The target is a SAM-dependent methyltransferase from Bacillota, an enzyme that transfers methyl groups from S-adenosylmethionine.

Target sequence: MNYDLSLRLQTCLNALAPLQTVADVGTDHAYLPCVGILNGQLKKAIAADIGVGPLEAAKTTIARYNLNEKIETRLGPGLTVLNPSEVEGVVIAGMGGKLIVSILEDNISLSQSFQRLVLQPNIDANLLRAWLAAHQFEIIDEKIVLDEGKFYEIIVAKPVEELVPYSELDIEFGPILRLNKEHDVFHAKWSKEFAKNESIIHQLPVNHPRLESLKQRQALLKEVL

The starting binder is a three-helix miniprotein of 63 residues: MTKDEAYEIQVAAYKLAFELYRSGDPSFTPEDRNALMRIIRASEPILMDLSTPEAELAELLAE

Structure prediction before any mutation:
Amino acid sequence: MNYDLSLRLQTCLNALAPLQTVADVGTDHAYLPCVGILNGQLKKAIAADIGVGPLEAAKTTIARYNLNEKIETRLGPGLTVLNPSEVEGVVIAGMGGKLIVSILEDNISLSQSFQRLVLQPNIDANLLRAWLAAHQFEIIDEKIVLDEGKFYEIIVAKPVEELVPYSELDIEFGPILRLNKEHDVFHAKWSKEFAKNESIIHQLPVNHPRLESLKQRQALLKEVL
Amino acid sequence: MTKDEAYEIQVAAYKLAFELYRSGDPSFTPEDRNALMRIIRASEPILMDLSTPEAELAELLAE
């Protein structure tokens, strides 16, 4: 019996504590909810996916660990398979920021009915943060991990009654991540982007339309490195 | 195919698939929309692997 989650998914699971019920939207073989149940953190879970194949893989995992009474599978796009407040937390992992925004935006009142969102954008985390700030979500925790050679950000949000006034630096780099001056994974990610952009800037024609935005990006990166 | 060329193709495929997914075109069945979402979701890790200074520079110069 294999309990071990990837670092990326384990970080998502850890961010749910002390919540006891979760929906894993776009589930990866139901590994996250299975581990959460087996380790005693979760009492019940929903594993959801839009694809029949991925959901059948989830069902196989759930049956292998004898968790059919605690983990329900649901077939459908995004949050459409959930009722308001049906679970305490929702995990949306392994998707880009634009897709996560589309899922949440499809029904904003439903998205705001859960106590906590644990969101792992593969790309465009800044677009996700901007959307959260504009739709009455507070970012209450953030993690960044290096997992199999790739950087993954995990954003933890909860609904609030007021809009959240985040700065450009907060949106681009994370209101919590950017304030931890000793975070080596954070610095490794953004130093890599800084070096990449320097290389591009040195090779672009002086009048290239993207040059000014890259230089502005470099100025922002300097503020957090 | 070079890594730069693969990156350019994946960026274009991702953008097109996402535009079609968000369009709300009534000619798409629910299964068509599910397929677009899976294409979008599958493309993102590939873009992460292919995103190098050389690939991004090549894409920018092709604009």

The site spans two regions of the target. Binder helices 1 and 2 meet glycine-rich loops and the hydrophobic I50, M95, L99 and I123. Binder helix 3 lies against the target's I200 and L204, between the positively charged K196 and R210. All structures and outcomes here are computed, and none comes from an experiment.

## Variant 1: F28V + R38Y

The binder's F28, in a loop, has no consistent target contact, and R38 in helix 2 only grazes target G51. Predicted affinity is higher with the pair, which becomes the working design.

Y38 rests against target P54, and binder Y21 reaches target S102, although binder R41 and E44 lose some loop contact. Aromatic rings pack well against proline, so Y38 is a plausible contributor, but neither change is tested alone.

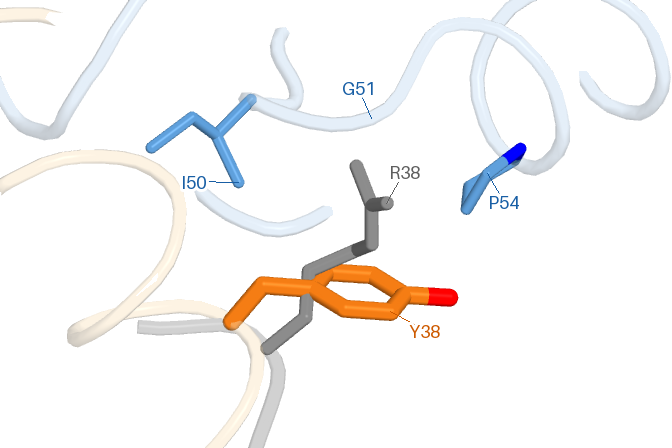
R38Y beside target I50, G51 and P54, with the old side chain in gray, the new one in orange and target residues in blue. Here and below, any dashes link polar atoms that lie close in one sampled model; a bond that most other predictions lack is treated as absent in the text.

## Variant 2: M37F + S43I

In binder helix 2, M37 touches target I50 and L99, while S43 makes no lasting contact. The combination is predicted to be advantageous, and both changes are kept.

F37 retains those partners and adds target M95 and I103. Binder Y38 now meets target I50 and hydrogen-bonds to target D49 and the G51 backbone, as binder R41 gives up its salt bridge to that aspartate. The phenyl ring may fill the hydrophobic patch more fully, though a contribution from I43, still off the interface, cannot be excluded.

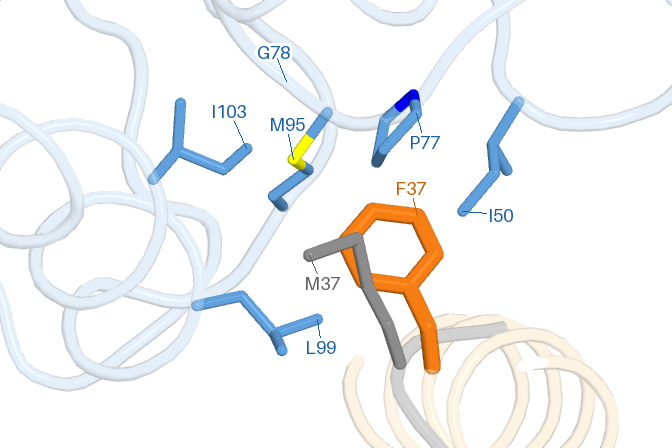
M37F among target I50, M95, L99 and I103.

## Variant 3: R41F + L57W

R41 in binder helix 2 hydrogen-bonds to the backbone of target G26 and G94 and leans on M95 and L99. L57 in helix 3 contacts target I200, Q203 and L204. Predicted binding is weaker, so the working design stands.

Both rings preserve the packing partners, but F41 cannot make the hydrogen bonds, and binder Y38 and L60 lose contacts. The glycine loops probably favor a hydrogen-bond donor, although tryptophan's bulk may also matter.

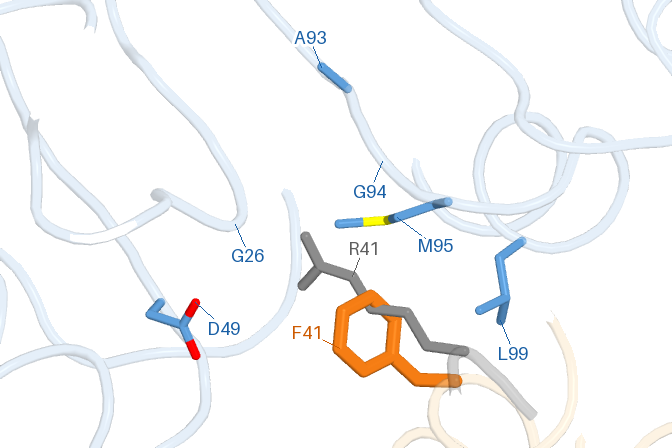
R41F with target G26, D49, G94, M95 and L99.

## Variant 4: I40W + L60F

I40 in binder helix 2 sits against target L99. L60 in helix 3 touches target L204 and R210, and its backbone hydrogen-bonds to H208. The pair is predicted to be severely damaging and is dropped.

The binder can no longer be placed reliably, so there are no new contacts to interpret. One or both rings may be too bulky.

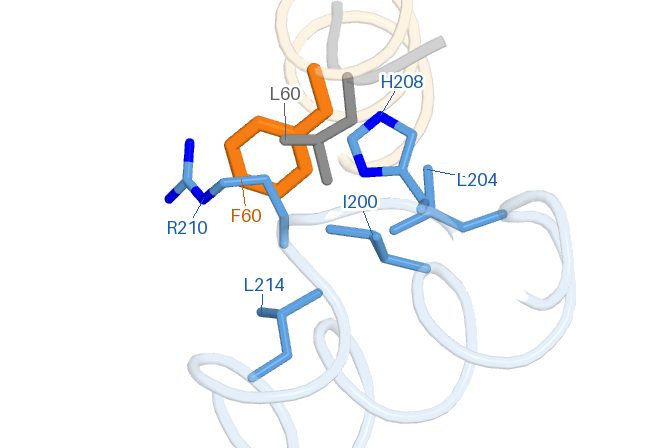
L60F near target I200, L204, H208 and R210.

## Variant 5: E44I

E44 in binder helix 2 hydrogen-bonds to the backbone of target G96 and touches I123. Isoleucine is predicted to be tolerated, but brings no gain and is not adopted.

I44 lies against target N122 and I123, while binder M48 loses touch with I123. The new packing may offset the missing hydrogen bond.

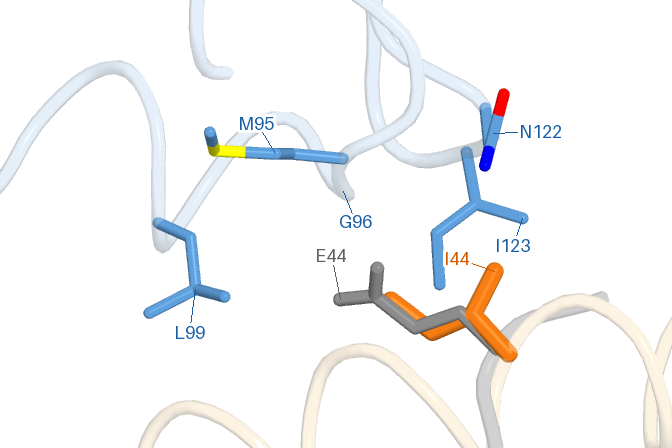
E44I beside target G96, N122 and I123.

## Variant 6: F37Y + E56Q

Binder F37 nestles among target I50, M95, L99 and I103, and E56 in helix 3 forms a salt bridge with target K196. Predicted affinity is essentially unchanged, and the working design stays.

Y37 no longer reaches target I103, and binder I40 and M48 shed some packing. Q56 hydrogen-bonds to target K196 and touches I200, suggesting that a neutral partner can stand in for the charge pair.

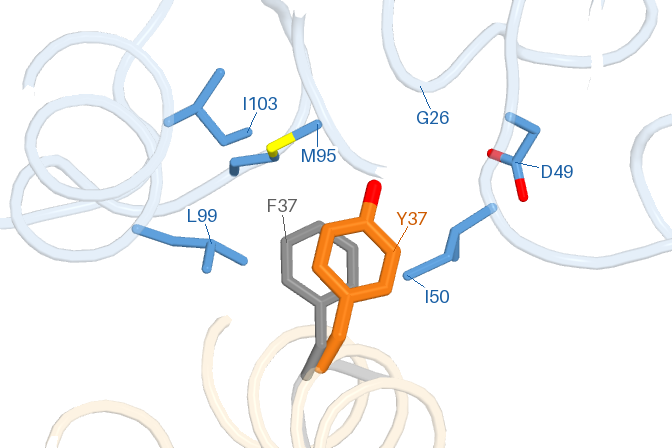
F37Y with target I50, M95, L99 and I103.

## Variant 7: E44H + M48Y

In binder helix 2, E44 engages target G96 and I123, and M48 fits among target N122, I123, K150 and Y152. Predicted binding is much weaker, and neither change is kept.

H44 hydrogen-bonds to target N122 instead of G96. Y48 keeps target K150 and bonds to the F151 backbone, but leaves methionine's other partners. Binder Y38 and R41 also lose hydrogen bonds, though R41 regains its salt bridge. Two rigid rings a turn apart may shift the helix.

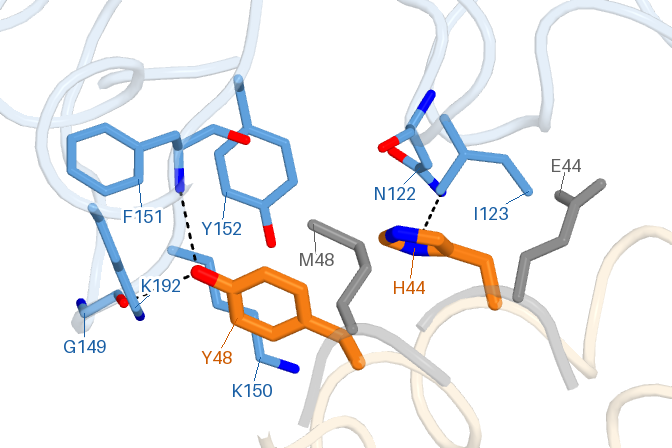
E44H and M48Y near target N122, I123, K150, F151 and Y152.

## Variant 8: E8V

E8 in binder helix 1 has no persistent contact with the target. With valine, predicted affinity is much higher, and the change joins the working design.

V8 makes no steady contact either, so the interface does not explain the gain. An effect on the binder's own fold or charge is possible.

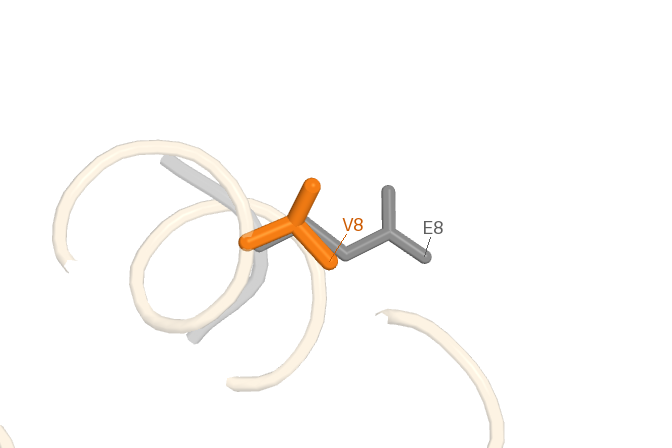
E8V, with no target residue close enough to show.

## Variant 9: Y14L + E56D

Y14 in binder helix 1 brushes target K98, I123 and D124, while binder E56 pairs with target K196. This variant is inferior by the score and is set aside.

L14 only skims target I123, and D56 keeps the salt bridge. The contacts give little explanation, though either shorter side chain might reach its partners less comfortably.

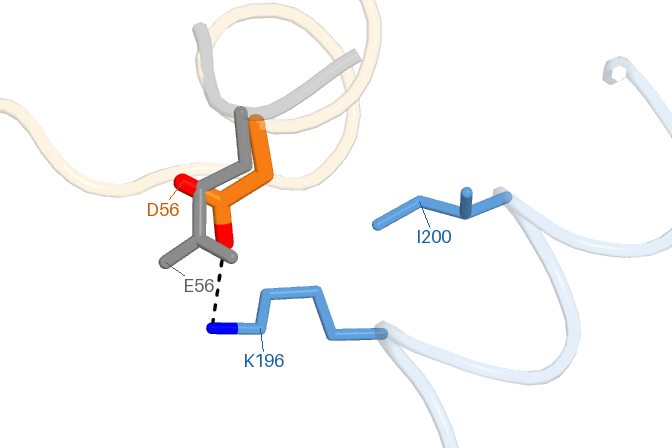
E56D beside target K196 and I200.

## Variant 10: R33K

R33 in binder helix 2 makes glancing contact with target D106. Predicted binding stays about level, and arginine is retained.

K33 has no stable partner, and binder R41 loses its hydrogen bond to target G26. Neither interaction appears essential.

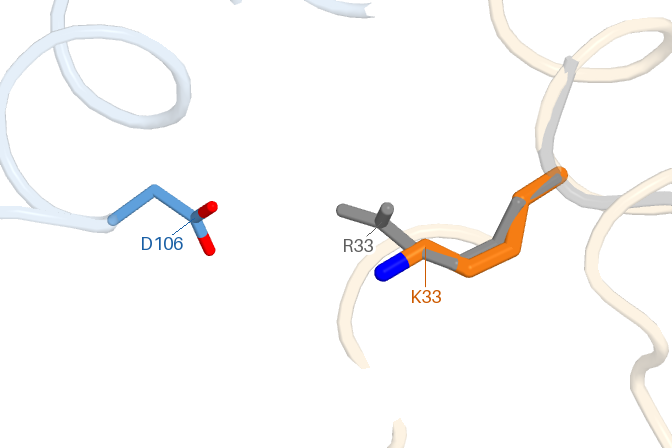
R33K near target D106.

## Variant 11: I40K + L60N

Binder I40 covers target L99, and binder L60 engages target L204, H208 and R210. Predicted affinity is far lower, so the pair is discarded.

The prediction gives no dependable arrangement of the complex. Polar groups probably suit these hydrophobic contacts poorly, but as in variant 4, the two positions cannot be separated.

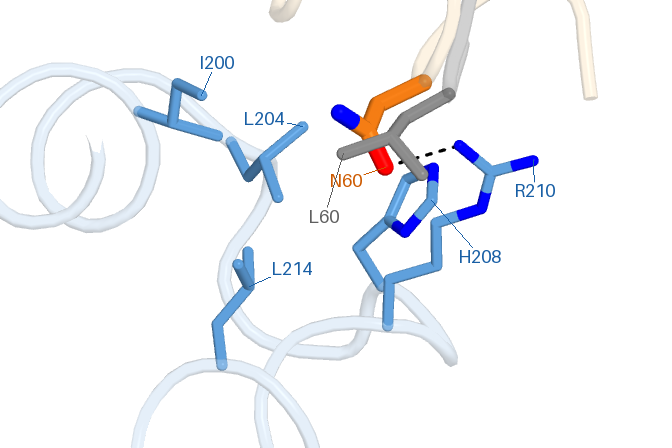
L60N with target I200, L204, H208 and R210.

## Variant 12: I40M

Binder I40, against target L99, now changes alone. Methionine is predicted to be advantageous and is carried forward.

M40 still touches L99. Binder Y14 gains target I123, and binder E44 gains packing with target M95 and a hydrogen bond to N122. Meanwhile, binder F18 loses target L99, and binder R41 its bond to target G26. A flexible, unbranched hydrophobic chain may let the helices settle more favorably.

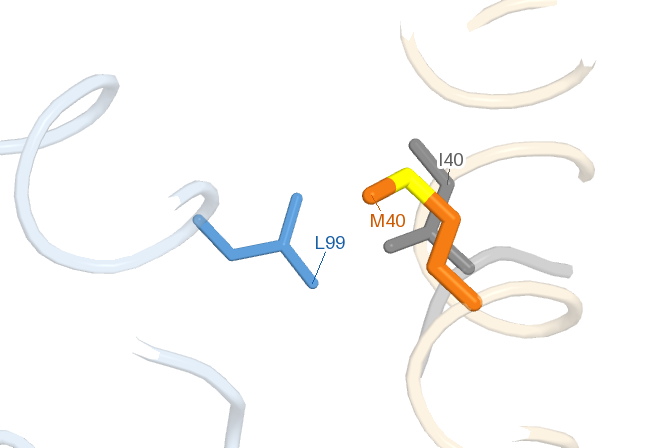
I40M against target L99.

## Variant 13: E56R + L61F

In binder helix 3, E56 makes its salt bridge to target K196, and L61 touches target P205. Together the changes are predicted to be damaging, and neither is adopted.

R56 trades the salt bridge for contact with target I200. F61 adds target L204 and H208, but binder L60 loses its backbone bond to H208. Placing a positive charge beside the lysine may outweigh the extra packing.

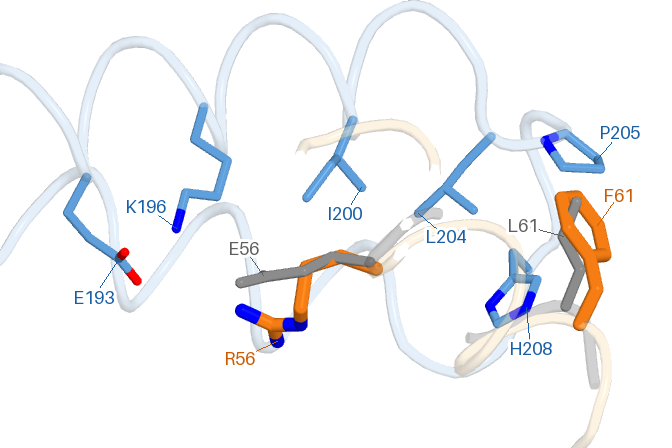
E56R and L61F with target K196, I200, L204, P205 and H208.

## Variant 14: F18V + L61M

F18 in binder helix 1 lies along target K98, and binder L61 meets target P205. Predicted binding is weaker, leaving the working design as it is.

Both replacements keep those partners. Binder E44 loses packing with target N122, while binder R41 regains its salt bridge to target D49. Valine may cover the lysine less well, but the contacts do not settle the cause.

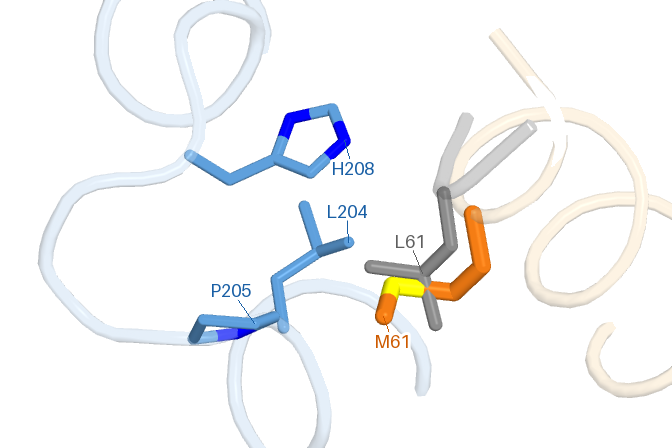
L61M beside target L204, P205 and H208.

## Variant 15: S51T

S51, in the binder loop before helix 3, hydrogen-bonds to target K196. Threonine is inferior by the score, so serine stays.

T51 hardly reaches K196. Binder E56 gains target I200, and binder M48 loses target I123. The added methyl group may turn the hydroxyl away from the lysine.

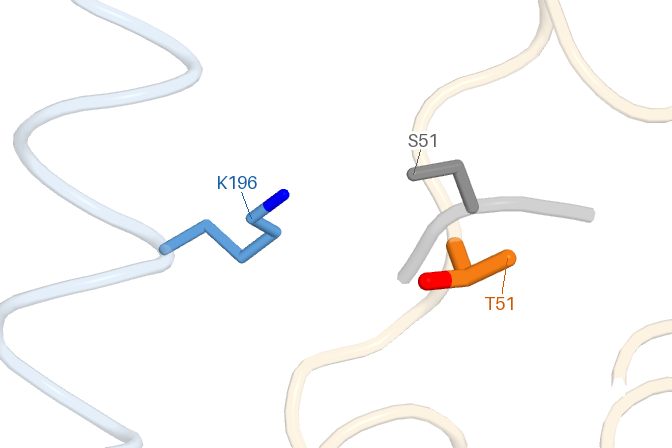
S51T next to target K196.

## Final design and target preferences

The best design is variant 12, which carries E8V + F28V + M37F + R38Y + I40M + S43I. Its predicted affinity is much higher than that of the start, and its interface is modelled with confidence.

Final sequence: MTKDEAYVIQVAAYKLAFELYRSGDPSVTPEDRNALFYIMRAIEPILMDLSTPEAELAELLAE

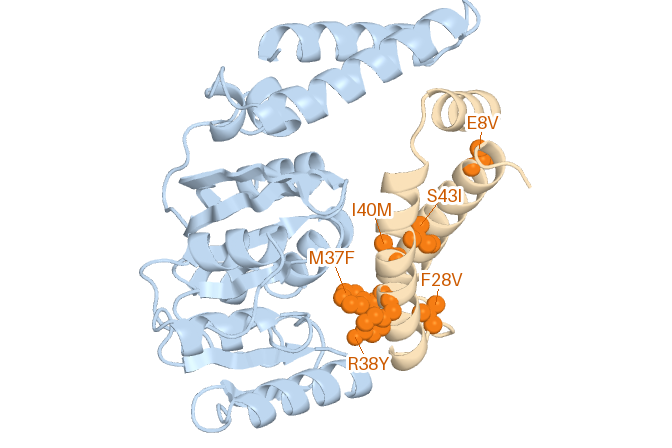
The final complex, with the target in pale blue, the binder in pale orange and side chains that differ from the start as orange spheres.

Along binder helix 2, the predictions favor aromatic residues at 37 and 38 around target I50, and methionines at 40 and 48 against target L99 and I123, respectively. Binder R41 supplies a donor to the glycine loops, while position 44 accepts glutamate or isoleucine. Away from the interface, valine is strongly favored over glutamate at binder position 8.

In the second region, the predictions favor serine at binder position 51 and glutamate or glutamine at 56 for target K196, with leucines at 57, 60 and 61 over target I200, L204 and P205.

They argue against threonine at binder position 51. On the less certain evidence of paired changes, they also disfavor bulky rings or polar groups at 40 and 60, rings at 41, 44, 48, 57 and 61, smaller residues at 14 and 18, and aspartate or arginine at 56.